The target is a DUF4180 domain-containing protein from Caldilineaceae, possibly a single domain of it.

Target sequence: MMSNASVDETHPDFSIRFEQRSGYLYVFVSGPRDDLGVSTRFWERIHAQAVDSENNRLLVEEDFPNQLSTVELFEIAKRTTSMFGYRFKIAHVDQRASDMELNRFAETVAANRGLQTRVFSTVSAAEEWLAS

Starting binder, a 91-residue minibinder: MSRRLRRAARRARRYKKKVLKIVRAEIDKYVKDPKLREKLYRIAEEMLDDIFDLFLRKFRRGEATWKMFERYVEKLRKRFKRYLKGLARRQ

Structure prediction before any mutation:
């Protein structure tokens, strides 16, 4: 198995782990509570790492006990589009599969503005999409 | 624009008007600050425009039905209402 460098960081509102994998940057983010501010800060950190590591393919998993509201999802989708742009592909993996239709709302907002993003229930499906 | 897509667009506009009327009434019910009300009206309309644009593209491709679309819009409206109720508790 290939050895991947791992970067672990603890921030006031979230913890984040980065792993360089073959063909994409893996991101795991977790914390006690998500909101628009917390999400904005961790997406800013993800963007910085993606640029610094020269990755334009990202696989992101999140572990927060709560889900963002519709307004928060709308706003974060607009903000991530401003950060990233069309050169990035971002796969979200939500293995809980709860409320996938509502989670895909943010994908719609982002896609309408040129950001390639999609939600998957498994890492292997996300990896296939990122490679395509 | 084809005749089928033109009919779908007209139906979608009528449905959007209905949904927006309901959502604005919900905003008025839960939000008292006039400036926040106006902001939320704009956000609600932007969100609906994004949803309707996606629907029409999928409908053109044969990938969406009215039943699926109406169910999706209703789910998002209910979630937005939960958000408004949360704002009211913090006021």
């Amino acid at each position: 198995m290939m050895s991947n460098a791992s970067v672990d960081e603890t921030h006031p509102d979230f913890s984040i782990r980065f792993e360089q994998r073959s063909g994409y940057l893996y991101v795991f983010v977790s914390g006690p509570r998500d909101d628009l501010g917390v999400s904005t800060r961790f997406w800013e950190r993800i963007h910085a790492q993606a640029v610094d590591s020269e990755n334009n393919r990202l696989l992101v998993e999140e572990d927060f006990p709560n889900q963002l509201s519709t307004v928060e999802l709308f706003e974060i989708a607009k903000r991530t589009t401003s950060m990233f742009g069309y050169r990035f592909k971002i796969a979200h993996v939500d293995q809980r599969a709860s409320d996938m239709e509502l989670n895909r709302f943010a994908e719609t907002v982002a896609a309408n503005r040129g950001l390639q993003t999609r939600v998957f229930s498994t890492v292997s499906a996300a990896e296939e999409w990122l490679a395509s | 624009m084809s005749r089928r897509l033109r009919r779908a667009a007209r139906r979608a506009r009528r449905y959007k008007k209905k949904v927006l009327k309901i959502v604005r009434a919900e905003i008025d019910k839960y939000v008292k600050d006039p400036k926040l009300r106006e902001k939320l009206y704009r956000i609600a309309e932007e969100m609906l425009d994004d949803i309707f644009d996606l629907f029409l593209r999928k409908f053109r491709r044969g990938e969406a039905t009215w039943k699926m679309f109406e169910r999706y819009v209703e789910k998002l409206r209910k979630r937005f209402k939960r958000y408004l109720k949360g704002l009211a508790r913090r006021q």

The site is largely helical, with nonpolar target residues V71, F74, L102 and F105 among polar ones such as K78, D99, E101, N112 and R113. The binder meets it with helices 2 and 3. All structures and outcomes described here are computed predictions, unverified by measurement.

The first trial makes K75R/R90K. Binder K75, in helix 3, touches target L102, while R90 has no lasting contact. The pair confers essentially no change in predicted binding and is set aside. R75 forms a salt bridge with target E101, but binder Y72 loses contact with that glutamate, possibly offsetting the gain.

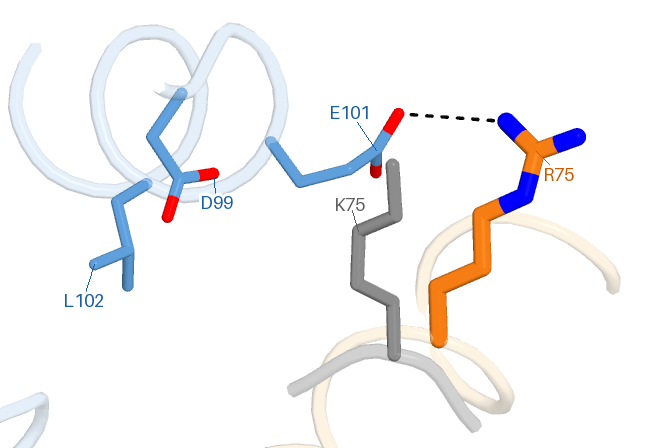
K75R near target D99, E101 and L102, with the old side chain gray, the new one orange and target residues blue. In every panel, a dashed line is a polar contact in that particular model; the description keeps to bonds found in a majority of the models.

R79K/Y83W alters helix 3. Binder R79 hydrogen-bonds to target Q67, touches T70 and L102 and pairs with D99; Y83 lies against target S69 and V71. Predicted affinity turns out about the same, and neither change is kept. Lysine retains D99 and L102, and tryptophan covers both of tyrosine's partners, which may suffice.

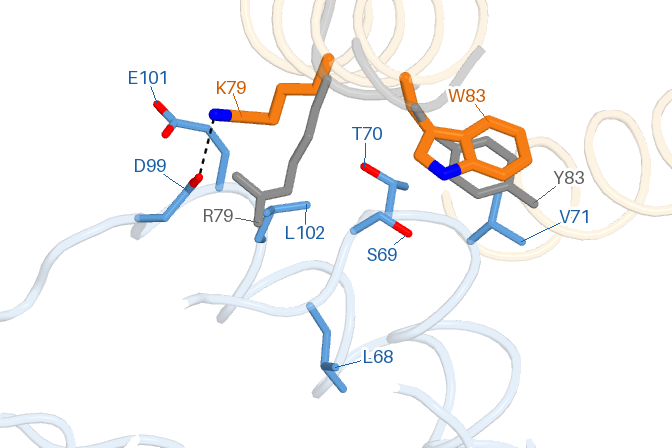
R79K/Y83W near target S69, T70, V71, D99 and L102.

D50G/R79N replaces the same arginine along with helix 2's D50, which hydrogen-bonds to target N112, including its backbone, and forms a salt bridge with R113. Binding probably deteriorates sharply, and the variant is dropped. It has no reliable modelled placement. Both charge pairs are removed and glycine may weaken the helix, but the effects cannot be separated.

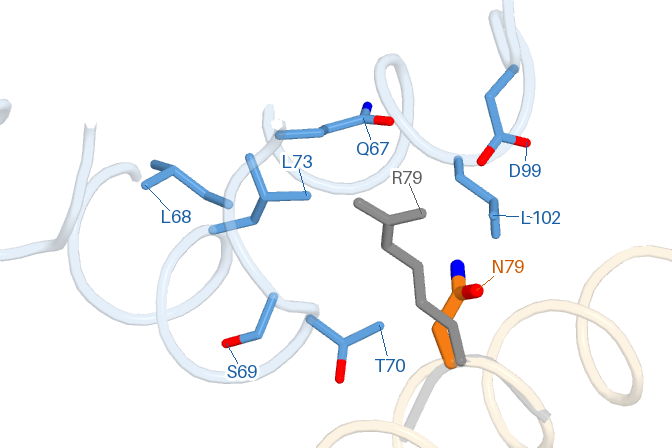
R79N overlaid on the earlier design's pose, near target Q67, T70, D99 and L102.

D53I changes a helix 2 residue without a persistent target contact. The variant is expected to bind more strongly than the best design so far and is carried forward. Isoleucine rests against target N112, apparently adding contact surface beside the hydrogen bonds of binder D50.

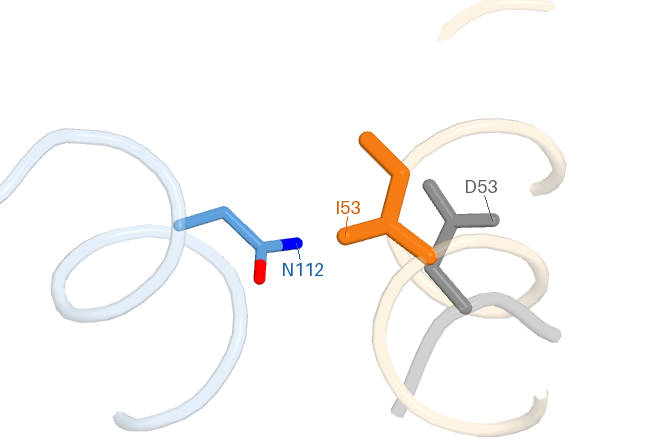
D53I beside target N112.

K75R is next tried alone, with binder K75 now touching target E101 and forming a salt bridge to it. The modelled variant outbinds the best design so far and replaces it. Arginine keeps the bridge, and binder L76 also reaches E101. The broader guanidinium group may suit this glutamate, although the first trial suggests that any benefit depends on context.

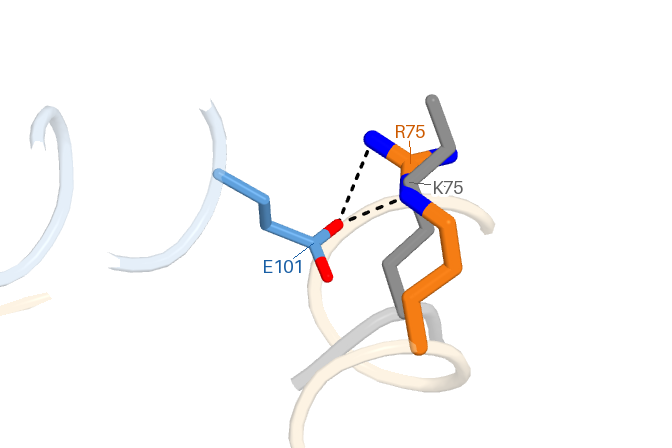
K75R beside target E101.

L54H/L76K replaces binder leucines that touch target T108 (from helix 2) and E101 and F105 (from helix 3), respectively. The pair confers diminished predicted binding and is discarded. H54 still meets T108 and K76 meets F105, but binder positions 72, 75, 76 and 79 all lose interactions with E101. A charge beside the nonpolar F105 may unsettle helix 3, though histidine could contribute.

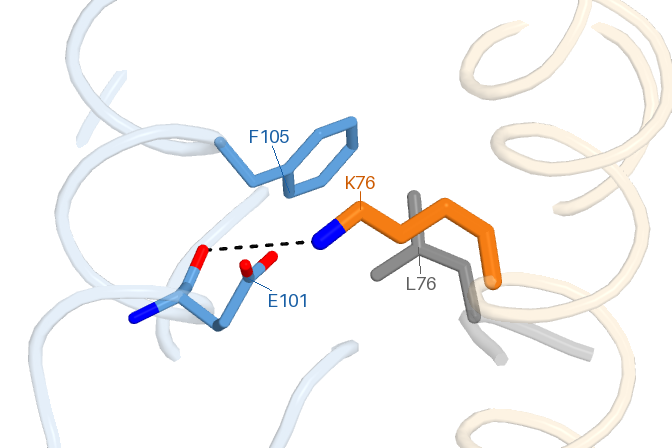
L76K near target E101 and F105.

Y72L shrinks a helix 3 side chain that lies against target E101. Predicted affinity turns out far lower, so tyrosine stays. Leucine still touches E101, but binder L76 and R79 lose their links to it, and D50 loses its hydrogen bond to the target N112 backbone. This suggests a shift across the interface.

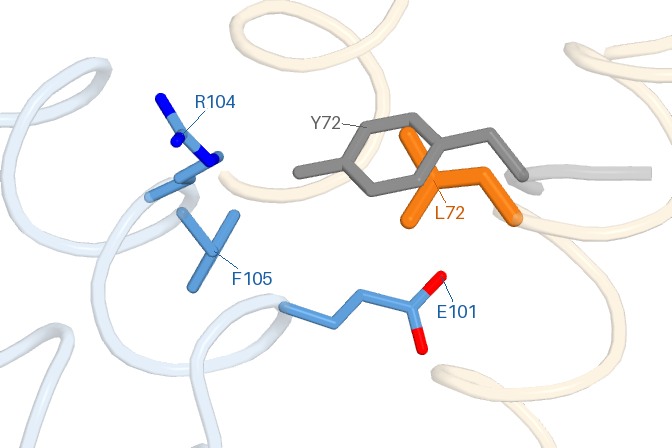
Y72L near target E101, R104 and F105.

Y83F removes the hydroxyl from a binder residue currently touching target V71. Binding probably weakens, and the change is rejected. Phenylalanine meets target S69 and V71, while binder Y72 and L76 lose E101. A polar group may be useful at this edge, though the local contacts do not explain the loss.

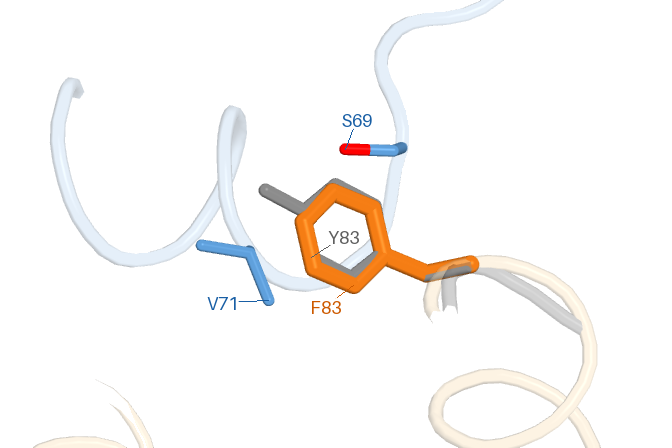
Y83F near target S69 and V71.

E46H/R57S alters helix 2, where E46 touches target F74 and pairs with K78, and R57 hydrogen-bonds to target N112. The variant is expected to bind much more weakly and is dropped. Histidine keeps only F74, and serine makes no lasting contact. A new hydrogen bond from binder Y72 to the target F105 backbone apparently cannot compensate for the lost polar links.

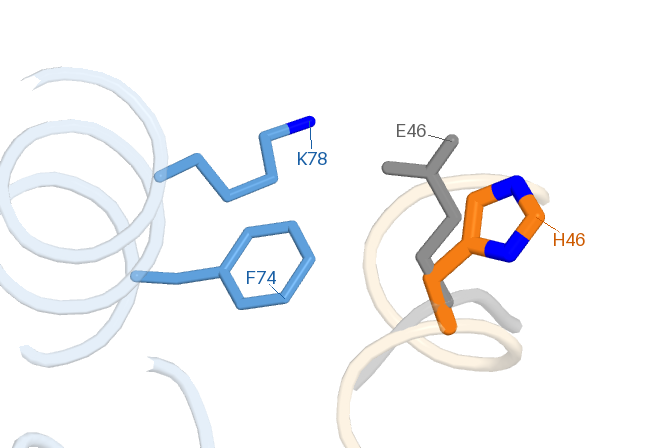
E46H near target F74 and K78.

V23A/L54D combines a helix 1 position lacking target contacts with the binder leucine against target T108. In the prediction, this binder outperforms the best design so far and takes its place. A23 remains out of contact and D54 still touches T108, while binder D50 loses V109 and L76 loses E101. These contacts do not explain the gain, and neither change can be credited alone.

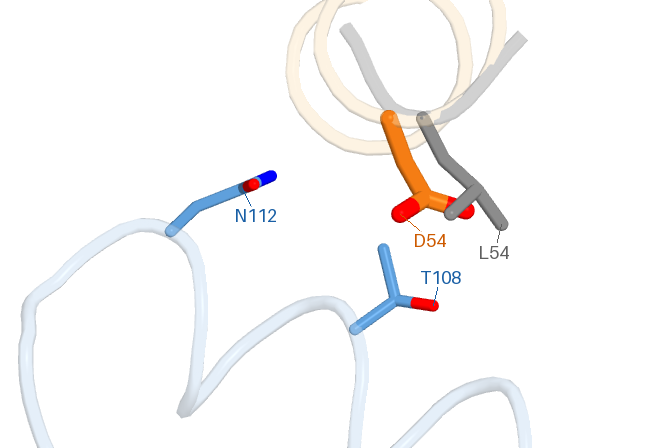
L54D near target T108 and N112.

D50K/Y72E reverses the binder charge that pairs with target R113 beside N112, and replaces the tyrosine against target E101. Judged against the best design so far, it confers greatly diminished predicted binding and is not retained. No dependable bound arrangement emerges. Each new side chain would face a like charge, so repulsion is plausible at either position.

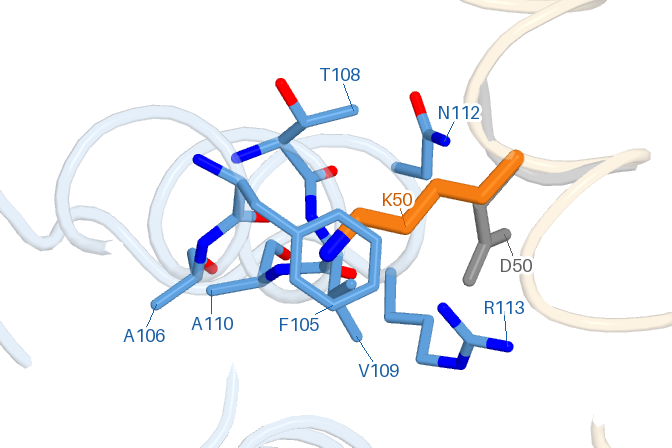
D50K overlaid on the earlier design's pose, near target V109, N112 and R113.

V73A trims a helix 3 residue with no regular target contact. Computed affinity turns out higher, and the change is kept. Alanine also stays clear of the target, but binder D50 regains target V109, and binder E46 is no longer close to the like-charged target E75. Alanine favors helices and may help the binder settle indirectly.

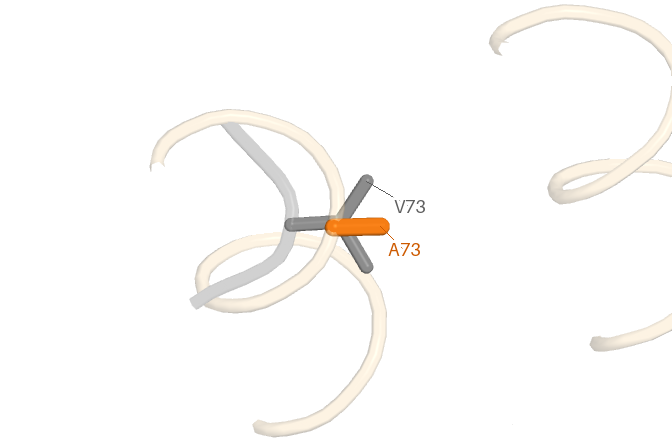
V73A, with no target residue close enough to be drawn.

Y72L returns in this new background, where the binder tyrosine still contacts target E101. Binding probably deteriorates markedly, and the change is not adopted. Leucine holds no lasting target contact, and binder D50 loses V109. The smaller side chain seems to fit poorly in these surroundings.

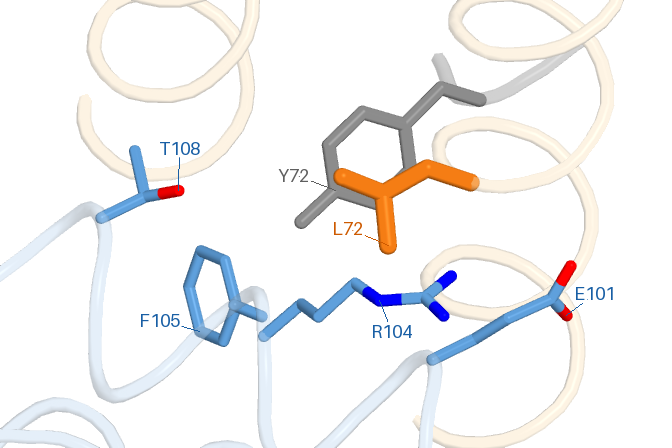
Y72L near target E101, R104, F105 and T108.

W66E/Y72L joins that replacement of the E101-contacting tyrosine to a change at binder W66, a helix 3 residue without a stable target contact. The variant is expected to bind more strongly and becomes the best design so far. L72 touches E101, while E66 stays off the target. Only W66E distinguishes this from the preceding trial, so it accounts for the reversal, perhaps by altering how the binder's helices sit together. Its effect alongside Y72 is untested.

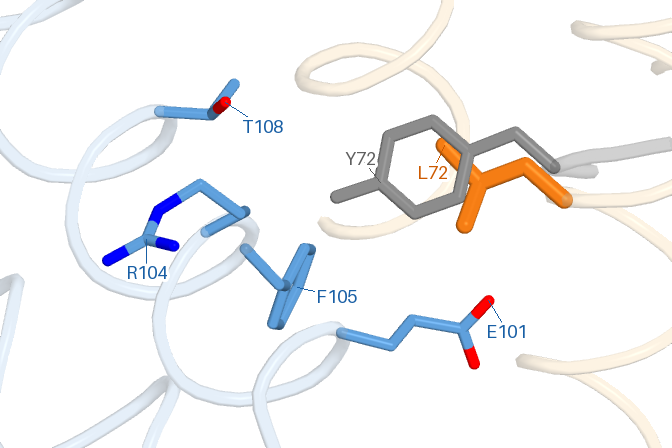
Y72L in the W66E/Y72L variant, near target E101, R104, F105 and T108.

D50Q/D54Y replaces helix 2 aspartates: D50 engages target V109, N112 and R113, and D54 touches target T108. The modelled binder falls far short of the best design so far and is discarded. Glutamine keeps V109 and a hydrogen bond to N112 but loses the backbone bond and the R113 salt bridge. Tyrosine still meets T108, while binder I43 loses F74 and R79 loses T70. The missing charge at 50 is a likely cause, although tyrosine's bulk may contribute.

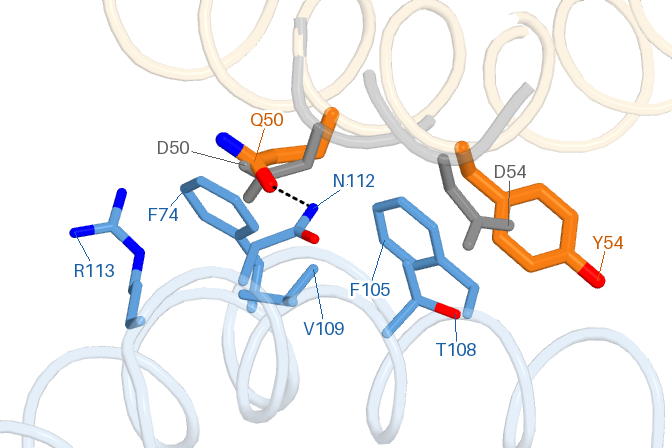
D50Q/D54Y near target T108, V109, N112 and R113.

F80V/Y83N shrinks helix 3 aromatics that both touch target V71, with Y83 also meeting S69. It confers little or no change in predicted binding and is not carried forward. Valine keeps V71, while asparagine touches S69 and hydrogen-bonds to the target T70 backbone, possibly making up for the lost ring surface.

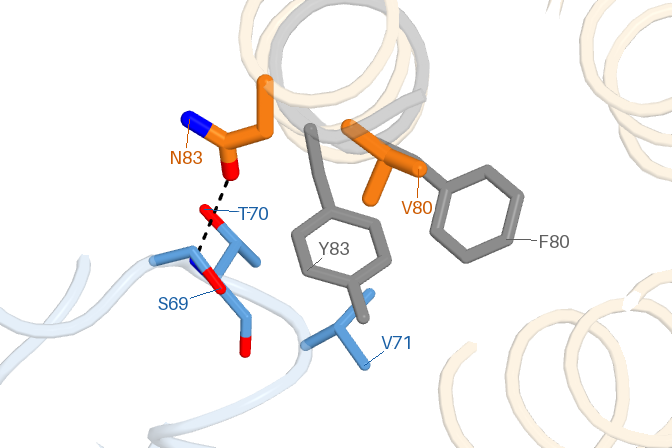
F80V/Y83N near target S69, T70 and V71.

The overall best design carries V23A/D53I/L54D/W66E/Y72L/V73A/K75R and is predicted to bind far better than the start, with a confidently modelled interface.

Final sequence: MSRRLRRAARRARRYKKKVLKIARAEIDKYVKDPKLREKLYRIAEEMLDDIFIDFLRKFRRGEATEKMFERLAERLRKRFKRYLKGLARRQ

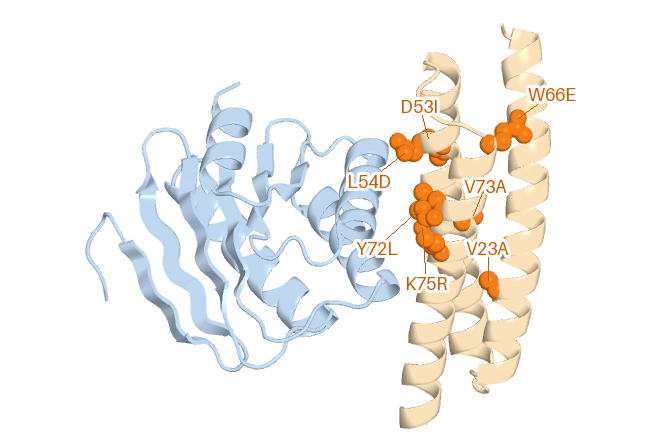
The final complex, with the target pale blue, the binder pale orange and side chains that differ from the start as orange spheres.

For this target, the predictions favor a nonpolar center bordered by complementary charges. Binder I43, M47, I51, L76 and F80 cover target V71, F74 and F105, though only 76 and 80 were varied. On helix 2, the favored residues are aspartate at 50 for target N112 and R113, glutamate at 46 for K78, and isoleucine at 53 and arginine at 57 for N112. Aspartate is accommodated at 54, against T108. On helix 3, they are arginine at 75 for target E101, a positive charge at 79 for D99 and, tentatively, a hydrogen-bonding side chain at 83. Away from the interface, alanine at 73 is favored, and leucine at 72 only in company with E66.

The predictions argue against phenylalanine at 83. They also disfavor replacing D50, putting lysine at 76 or glutamate at 72, and removing E46 and R57 together, although that evidence comes entirely from paired changes.